Student: The target is a DUF4926 domain-containing protein from the Acinetobacter calcoaceticus/baumannii complex: MFNIVDVIKLKRDIPEEKLKAGDLGTIVEILQEEPVAVYEVEFCNDKGEAITTLSIEEKDMQLFYTA

The starting binder is an antibody Fv: VH: EVQLQQSGPELEKPGASVKISCKASGYTSTSNGMNWVKQSNGKSLEWIGNIFTVNGKTSYNQKFKGRATLTVDKSSSTAYMQLKSLTSEDSAVYYCARLFLLHLALNYWGQGTTLTVSS VL: DIQMTQSPASLSASVGETVTITCRASKNIDEVLAWYQQKQGKSPQLLVYNSDSLYEGVPSRFSGSGSGTQFSLKINSLQPEDFGSYYCQHYHGGTVTFGGGTKLEIK

Computed backbone of the complex, before any changes:
């Protein structure tokens, strides 16, 4: 249900990437819609530089802002 | 360091078209929008439009819709703004500026491109 | 459509003074407001985002405040490099809107 350039908030920690629940990311690609929606999410520092990009399932994110 | 390098000054006649480029360099993300802003006489800032590099989606200020066209070339990290049917009122400095979606703010700006339209 | 009304249009002040510039939105915009500084002959530079968050590298003498429809940029202990023009900006639904600007001049 999310779109490219939607901003999402993580619903769980991803310790190996030093990401926590509540961290924000931006959808840059829809990788899979069925059977489970999976998105490519880009995470940036405060300068807007990409830190990492991860494949994240829809259940692990919530909409923060629609661009 | 992120830098936005714009193409050089333009001198045009009324009725002509112009295309201004904005090349991004440095470790830029793909999830940002490129915006174009007009500044007349060094005073007011007037938003022209936005294009998201990831999917090419555009939004325009209604005042410029139909005259301004925003495009991106992902392979060269370059955004373009074309403005057609020029009049002397289009004489201004034009900026590209990068929207950071997590801040909803323009965090990097190009150096500006001066357009002069004279009869 | 949301209009941003910025005041004053111009302001004269001395080095060391504290000044406040205001921006009013025609509708509630929560905290979605940014401030920019533009020095003579240069591009605008981001100072504040989200009403009160200081952008990286901006001196702590700058501070933003406000929510809803009333917003302020405060500059404590003005320095010579702070003179120039200041703009507020809102973002909503793909649209960017600027205030009319405030020119801050040395007295």

Where do they meet?

Tutor: On target strands carrying Val5, Val7, Leu24, Thr26, Val28, Glu42, Cys44 and Tyr65, and on loop residues including Ile4, Asp46, Lys47, Gly48 and Ala67. The heavy chain makes most of the contacts. H: and L: mark the binder's heavy and light chains, each numbered sequentially, and target residues have no prefix. Every structure and every edit's effect here comes from prediction, not measurement.

Student: What does H:L104P + L:S51A + L:Y55A do?

Tutor: The modelled interaction gets stronger, and this candidate becomes the current lead. In CDR-H3, H:Pro104 rests against Tyr65 as the leucine did. In CDR-L2, L:Tyr55 only grazed Asp46 and Lys47, and neither new alanine holds a contact. These changes don't explain the gain.

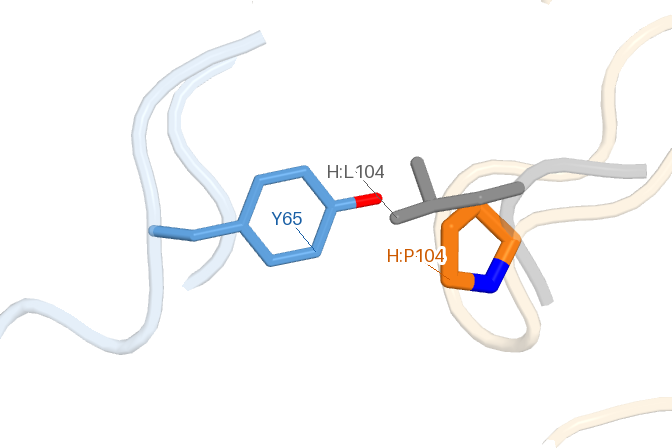
H:L104P beside Tyr65, with the old side chain gray, the new one orange and the target blue. Each close-up shows one of several predicted models, with close polar atoms joined by dashes; some don't hold up in repeat predictions, and the text doesn't count them.

Student: And H:F52Y, in CDR-H2?

Tutor: It weakens the modelled interaction and is dropped. With its added hydroxyl, the ring still lies against Val5 and Ala67. Elsewhere, H:Ser31 gains a hydrogen bond to Thr26, H:Ser29 switches its bond from Glu42 to the Gly48 backbone, and H:Leu101 leaves Ala67. No clear cause stands out.

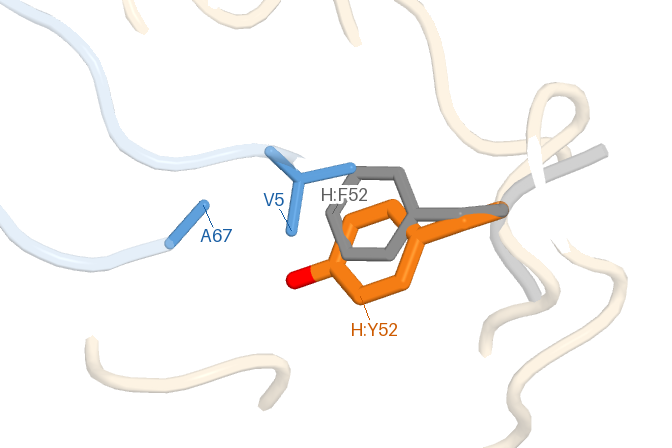
H:F52Y with Val5 and Ala67.

Student: What about H:T30K + H:F52Y + H:N107D?

Tutor: Together they give a stronger modelled interaction, and all three are kept. In CDR-H1, H:Lys30 gives up threonine's side-chain hydrogen bond to Glu42, keeps the backbone one and reaches Val28. In CDR-H3, H:Asp107 loses a bond to the Lys47 backbone. Since the tyrosine alone was unfavorable, one or both of its companions presumably tip the balance.

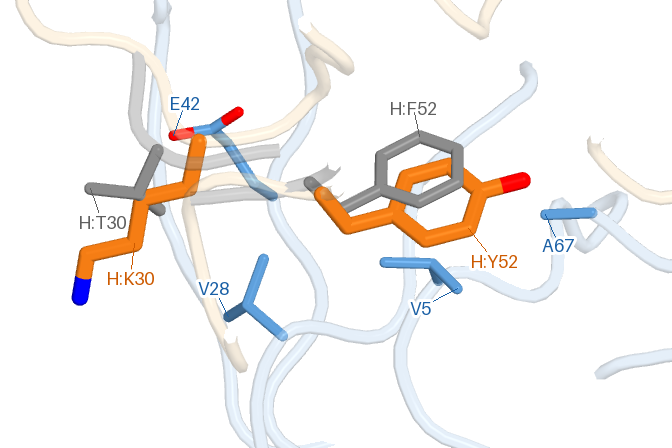
H:T30K + H:F52Y among Val5, Val28, Glu42 and Ala67.

Student: How does H:S29R + H:K30A + H:L101R fare?

Tutor: The modelled interaction is far weaker, so the current lead stays. H:Arg101 in CDR-H3 bonds to the backbones of Val5 and Thr66, but brings a charge against nonpolar Val5 and Val7, which may be costly. In the twice-edited CDR-H1, H:Ser31 loses its bond to Thr26 and its backbone bond to Glu42.

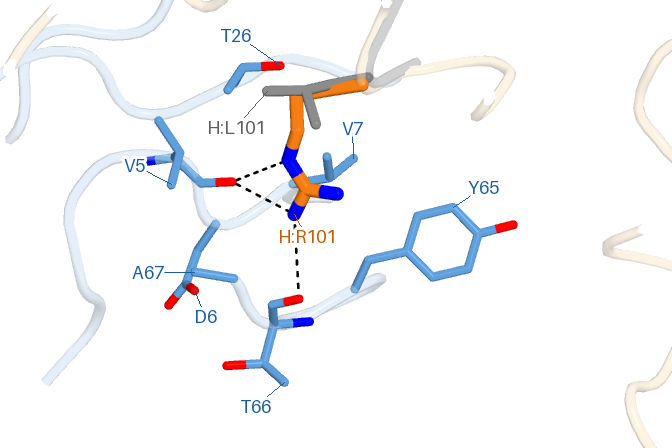
H:L101R with Val5, Val7, Thr26, Tyr65 and Thr66.

Student: And H:K30E + H:F100L + L:G94Y?

Tutor: That candidate is rejected, with a much weaker modelled interaction. H:Glu30 loses Val28 and puts an acid near Glu42, where repulsion is plausible. H:Leu100 in CDR-H3 still meets Gly48 but lacks the phenyl ring's contact with Cys44. L:Tyr94 in CDR-L3 settles against Ala67 without rescuing the combination.

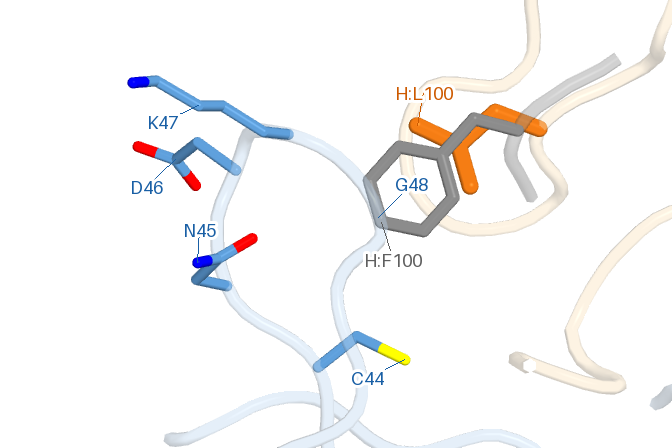
H:F100L beside the target stretch from Cys44 to Gly48.

Student: What happens with L:Y91W, in CDR-L3?

Tutor: The modelled interaction is essentially unchanged, and the current lead stands. The larger ring keeps Tyr65 and adds Ala67, so there seems to be room for bulk here but little reward.

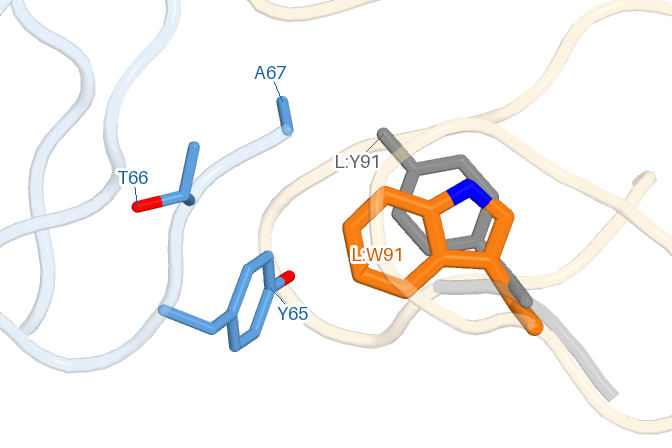
L:Y91W with Tyr65, Thr66 and Ala67.

Student: And H:S31Y + H:L101S + H:P104W?

Tutor: The modelled interaction weakens sharply, and none is kept. The binder cannot be placed reliably, so its new contacts are unknown. H:Ser31 had been bonding to Thr26 and Glu42, and tyrosine may not fit there, though either CDR-H3 edit could also be responsible.

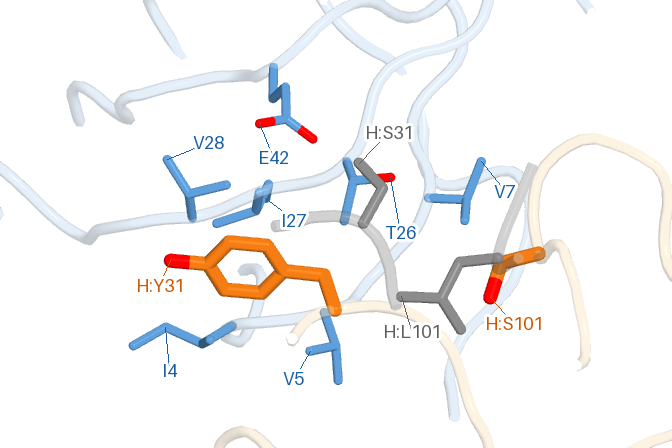
H:S31Y + H:L101S with Val5, Val7, Thr26 and Glu42.

Student: What comes of H:S31N + L:Y91N + L:G93Y?

Tutor: A far weaker modelled interaction, so these are discarded. H:Asn31 holds Glu42 but lacks serine's hydrogen bond to Thr26. In CDR-L3, L:Asn91 loses the ring that lay against Tyr65, while L:Tyr93 picks up Thr66. Either loss could matter.

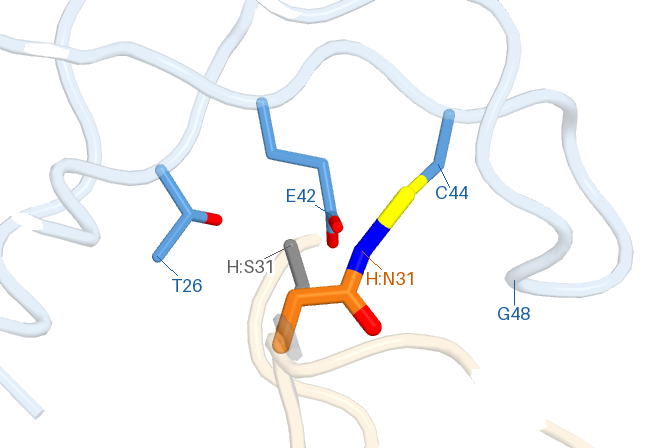
H:S31N with Thr26, Glu42, Cys44 and Gly48.

Student: What about H:P104L, which restores the starting residue?

Tutor: It strengthens the modelled interaction and joins the current lead. Leucine also rests on Tyr65, but its neighbors change: H:Arg98 bonds to the Lys47 backbone and H:His103 to Asp46, while H:Leu101 loses its backbone bond to Tyr65. Removing the rigid proline may let CDR-H3 settle against the target loop. It also suggests that the earlier gain owed more to the light-chain alanines than to proline.

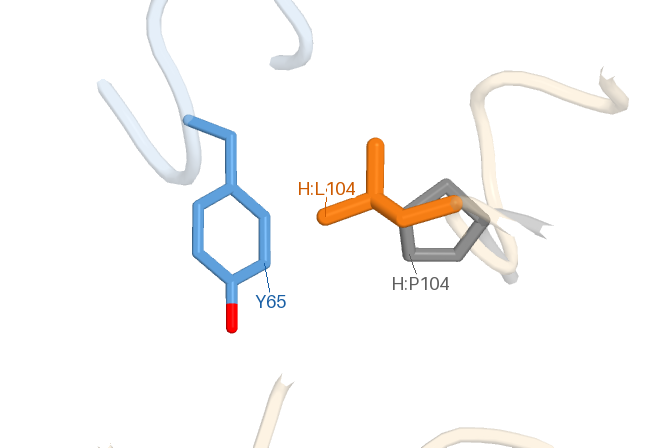
H:P104L beside Tyr65.

Student: And H:K30A + H:Y52F + H:H103Q?

Tutor: The modelled interaction becomes much weaker, and the candidate is set aside. H:Ala30 no longer meets Val28. H:Gln103 bonds to the Asp46 backbone but lacks histidine's packing against that residue. H:Phe52 keeps Val5, yet the bond from H:Ser31 to Thr26 disappears. The blame can't be divided among the three.

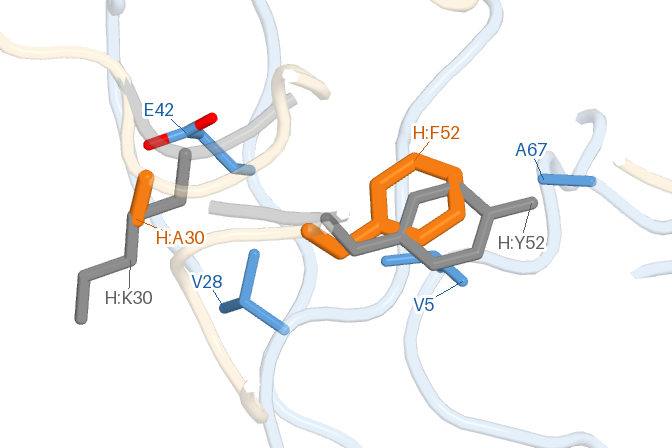
H:K30A + H:Y52F with Val5, Val28, Glu42 and Ala67.

Student: How does H:L104Q + L:Y91F do?

Tutor: This pair makes the modelled interaction stronger and is carried forward. L:Tyr91 had been only brushing Ala67, whereas L:Phe91, without the hydroxyl, sits against Tyr65. H:Gln104 keeps its position's contact with Tyr65, and H:Leu101 regains its backbone bond there. Surrounding that tyrosine with both chains may be the benefit, though neither edit is isolated.

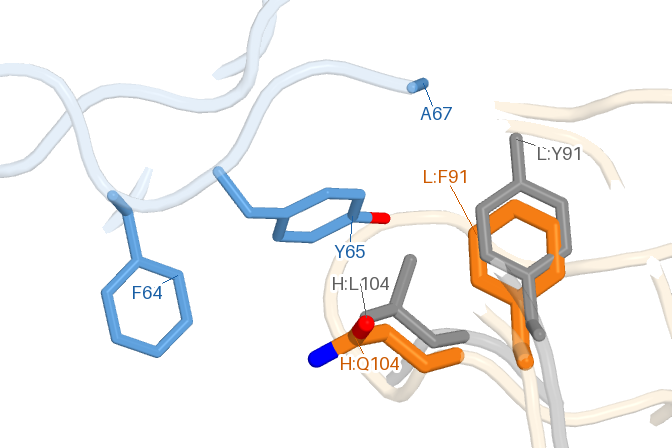
H:L104Q + L:Y91F with Phe64, Tyr65 and Ala67.

Student: And H:Y52M + H:R98H + H:Y108M?

Tutor: They leave the modelled interaction far weaker and are dropped. H:Met52 still covers Val5 and Ala67, but nearby H:Val54 loses Ile4 and Val28. At the ends of CDR-H3, H:His98 lacks arginine's bond to the Lys47 backbone, and H:Met108 makes no lasting contact. H:Thr28 now engages Gly48 through Ala50, suggesting a shift away from the nonpolar patch.

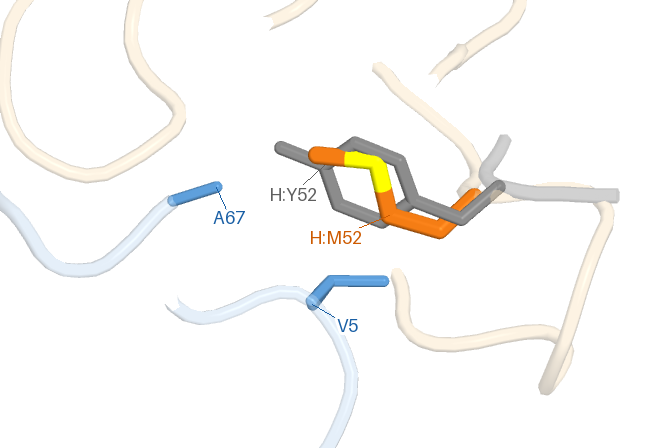
H:Y52M with Val5 and Ala67.

Student: What about H:Y52F + H:K57Y, both in CDR-H2?

Tutor: The modelled interaction gets weaker, so the current lead holds. H:Phe52 keeps Val5 and Ala67, while H:Tyr57 loses lysine's faint touch on Ala67. H:Lys30 gains a salt bridge to Glu40, but the bonds from H:Ser31 to Thr26 and H:Ser29 to Gly48 go. Both also vanished in the earlier candidate with H:Y52F, so the hydroxyl may influence how CDR-H1 sits.

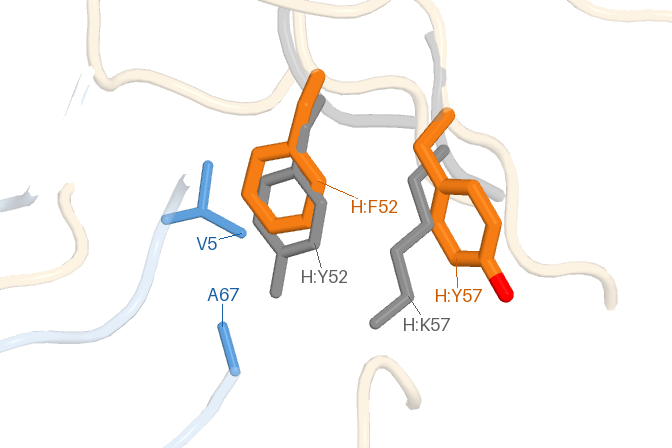
H:Y52F + H:K57Y with Val5 and Ala67.

Student: And H:H103L + H:Q104F + L:G93K?

Tutor: There is a large weakening of the modelled interaction, and nothing is kept. The side chain of H:Leu103 cannot hydrogen-bond and hardly reaches Asp46. H:Phe104 adds Phe64 to its contact with Tyr65, but H:Leu101 loses its backbone bond, and L:Lys93 stays on the fringe. The lost polar contacts may outweigh the extra aromatic packing.

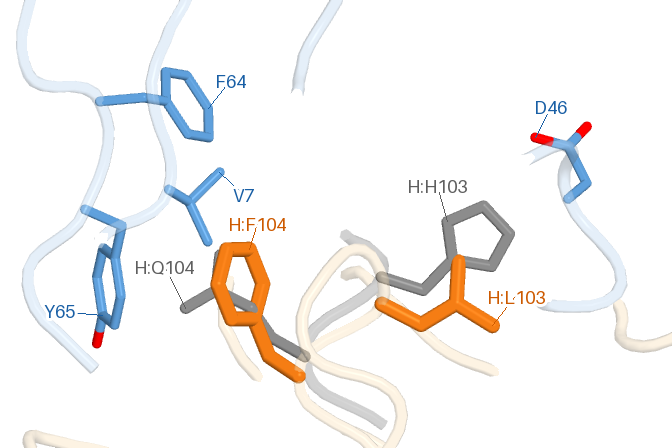
H:H103L + H:Q104F with Val7, Asp46, Phe64 and Tyr65.

Student: What does H:R98Q do alone?

Tutor: It makes the modelled interaction far weaker, so arginine stays. Glutamine loses the bond to the Lys47 backbone, and although H:Tyr108 takes up a bond there, H:Ser29 and H:Ser31 lose theirs to Gly48 and Thr26. This single edit shows that the arginine matters, perhaps because its reach and charge suit backbone carbonyls and help position the neighboring loops.

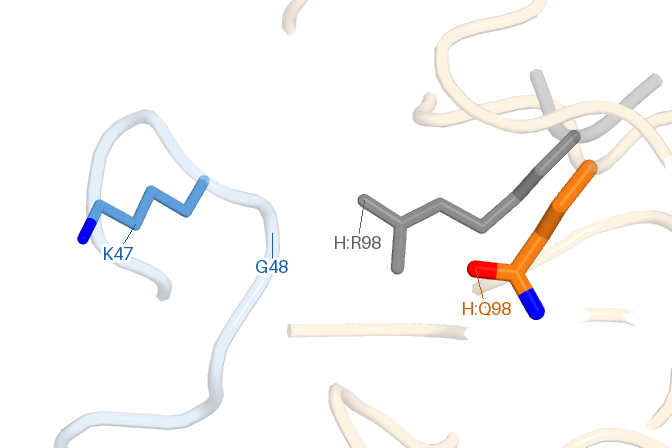
H:R98Q beside Lys47 and Gly48.

Student: And H:S29Y + H:S31K + H:H103N?

Tutor: With a much weaker modelled interaction, this candidate is rejected. No dependable placement emerges, so only the old contacts can guide us. All three replaced residues made hydrogen bonds, and large side chains in place of two serines may crowd CDR-H1 against the target.

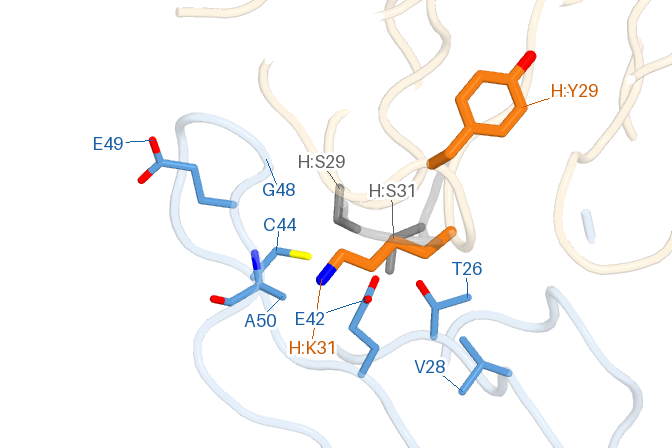
H:S29Y + H:S31K laid onto the earlier design's pose, with Thr26, Glu42, Gly48 and Ala50.

Student: How about H:H103T + H:Q104S + L:G93N?

Tutor: The modelled interaction weakens greatly, leaving the current lead in place. H:Thr103 loses Asp46 altogether, H:Ser104 trades packing against Tyr65 for a hydrogen bond, and L:Asn93 remains peripheral. Every candidate replacing H:His103 has fared badly, though always with other edits present.

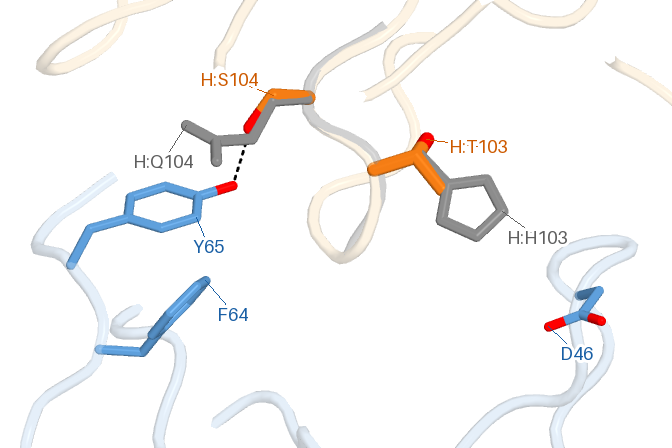
H:H103T + H:Q104S with Asp46, Phe64 and Tyr65.

Student: And H:S31N + L:E56Q?

Tutor: The modelled interaction is much weaker, and neither is adopted. H:Asn31 gains contact with Cys44 but again misses the hydrogen bond to Thr26. In CDR-L2, neutral L:Gln56 still touches Lys47 but cannot form glutamate's salt bridge. Both losses are plausible causes.

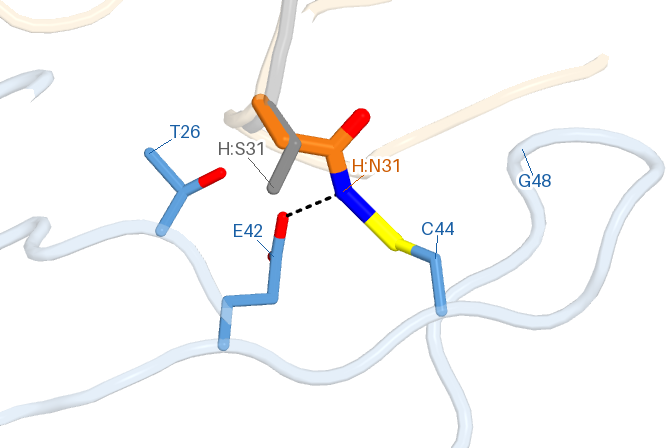
H:S31N among Thr26, Glu42, Cys44 and Gly48.

Student: Which design comes out best overall?

Tutor: The one carrying H:T30K + H:F52Y + H:L104Q + H:N107D + L:S51A + L:Y55A + L:Y91F. Its modelled interaction is far stronger than the starting design's, and its interface is confidently predicted.

Its sequence is: VH: EVQLQQSGPELEKPGASVKISCKASGYTSKSNGMNWVKQSNGKSLEWIGNIYTVNGKTSYNQKFKGRATLTVDKSSSTAYMQLKSLTSEDSAVYYCARLFLLHQALDYWGQGTTLTVSS VL: DIQMTQSPASLSASVGETVTITCRASKNIDEVLAWYQQKQGKSPQLLVYNADSLAEGVPSRFSGSGSGTQFSLKINSLQPEDFGSYYCQHFHGGTVTFGGGTKLEIK

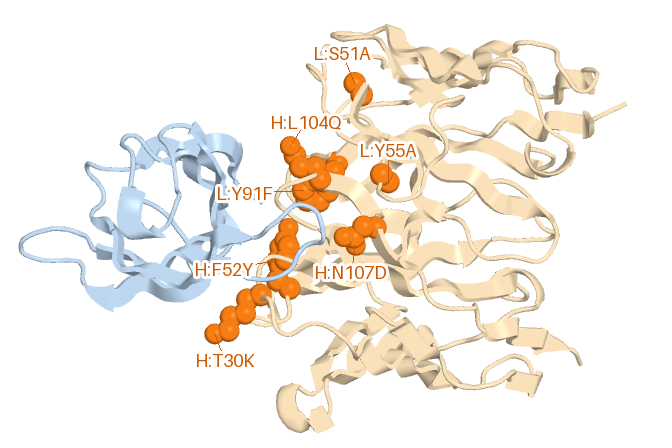
The whole final complex, with the target pale blue, the binder pale orange and side chains that differ from the start as orange spheres.

Student: So what does this target want from a binder?

Tutor: The predictions favor nonpolar packing alongside well-placed polar contacts. H:Tyr52, H:Val54, H:Leu101 and H:Leu102 cover Ile4, Val5, Val7, Leu24 and Val28, while aromatic H:Phe100 meets Cys44 and Gly48. H:Gln104 and L:Phe91 flank Tyr65. In CDR-H1, the favored arrangement has small serines at H:29 and H:31, bonding to Gly48, Thr26 and Glu42, with H:Lys30 against Val28. The loop at Asp46 and Lys47 is best matched by H:Arg98, H:His103 and acidic L:Glu56, with the clearest evidence for the arginine.

The predictions argue against shortening H:Arg98. Less certainly, because those edits come in groups, they also disfavor enlarging H:Ser31, replacing H:His103, neutralizing L:Glu56, or placing an acid at H:30 or arginine at H:101. Extra bulk around Phe64 through Ala67 adds contacts with no sign of a predicted gain.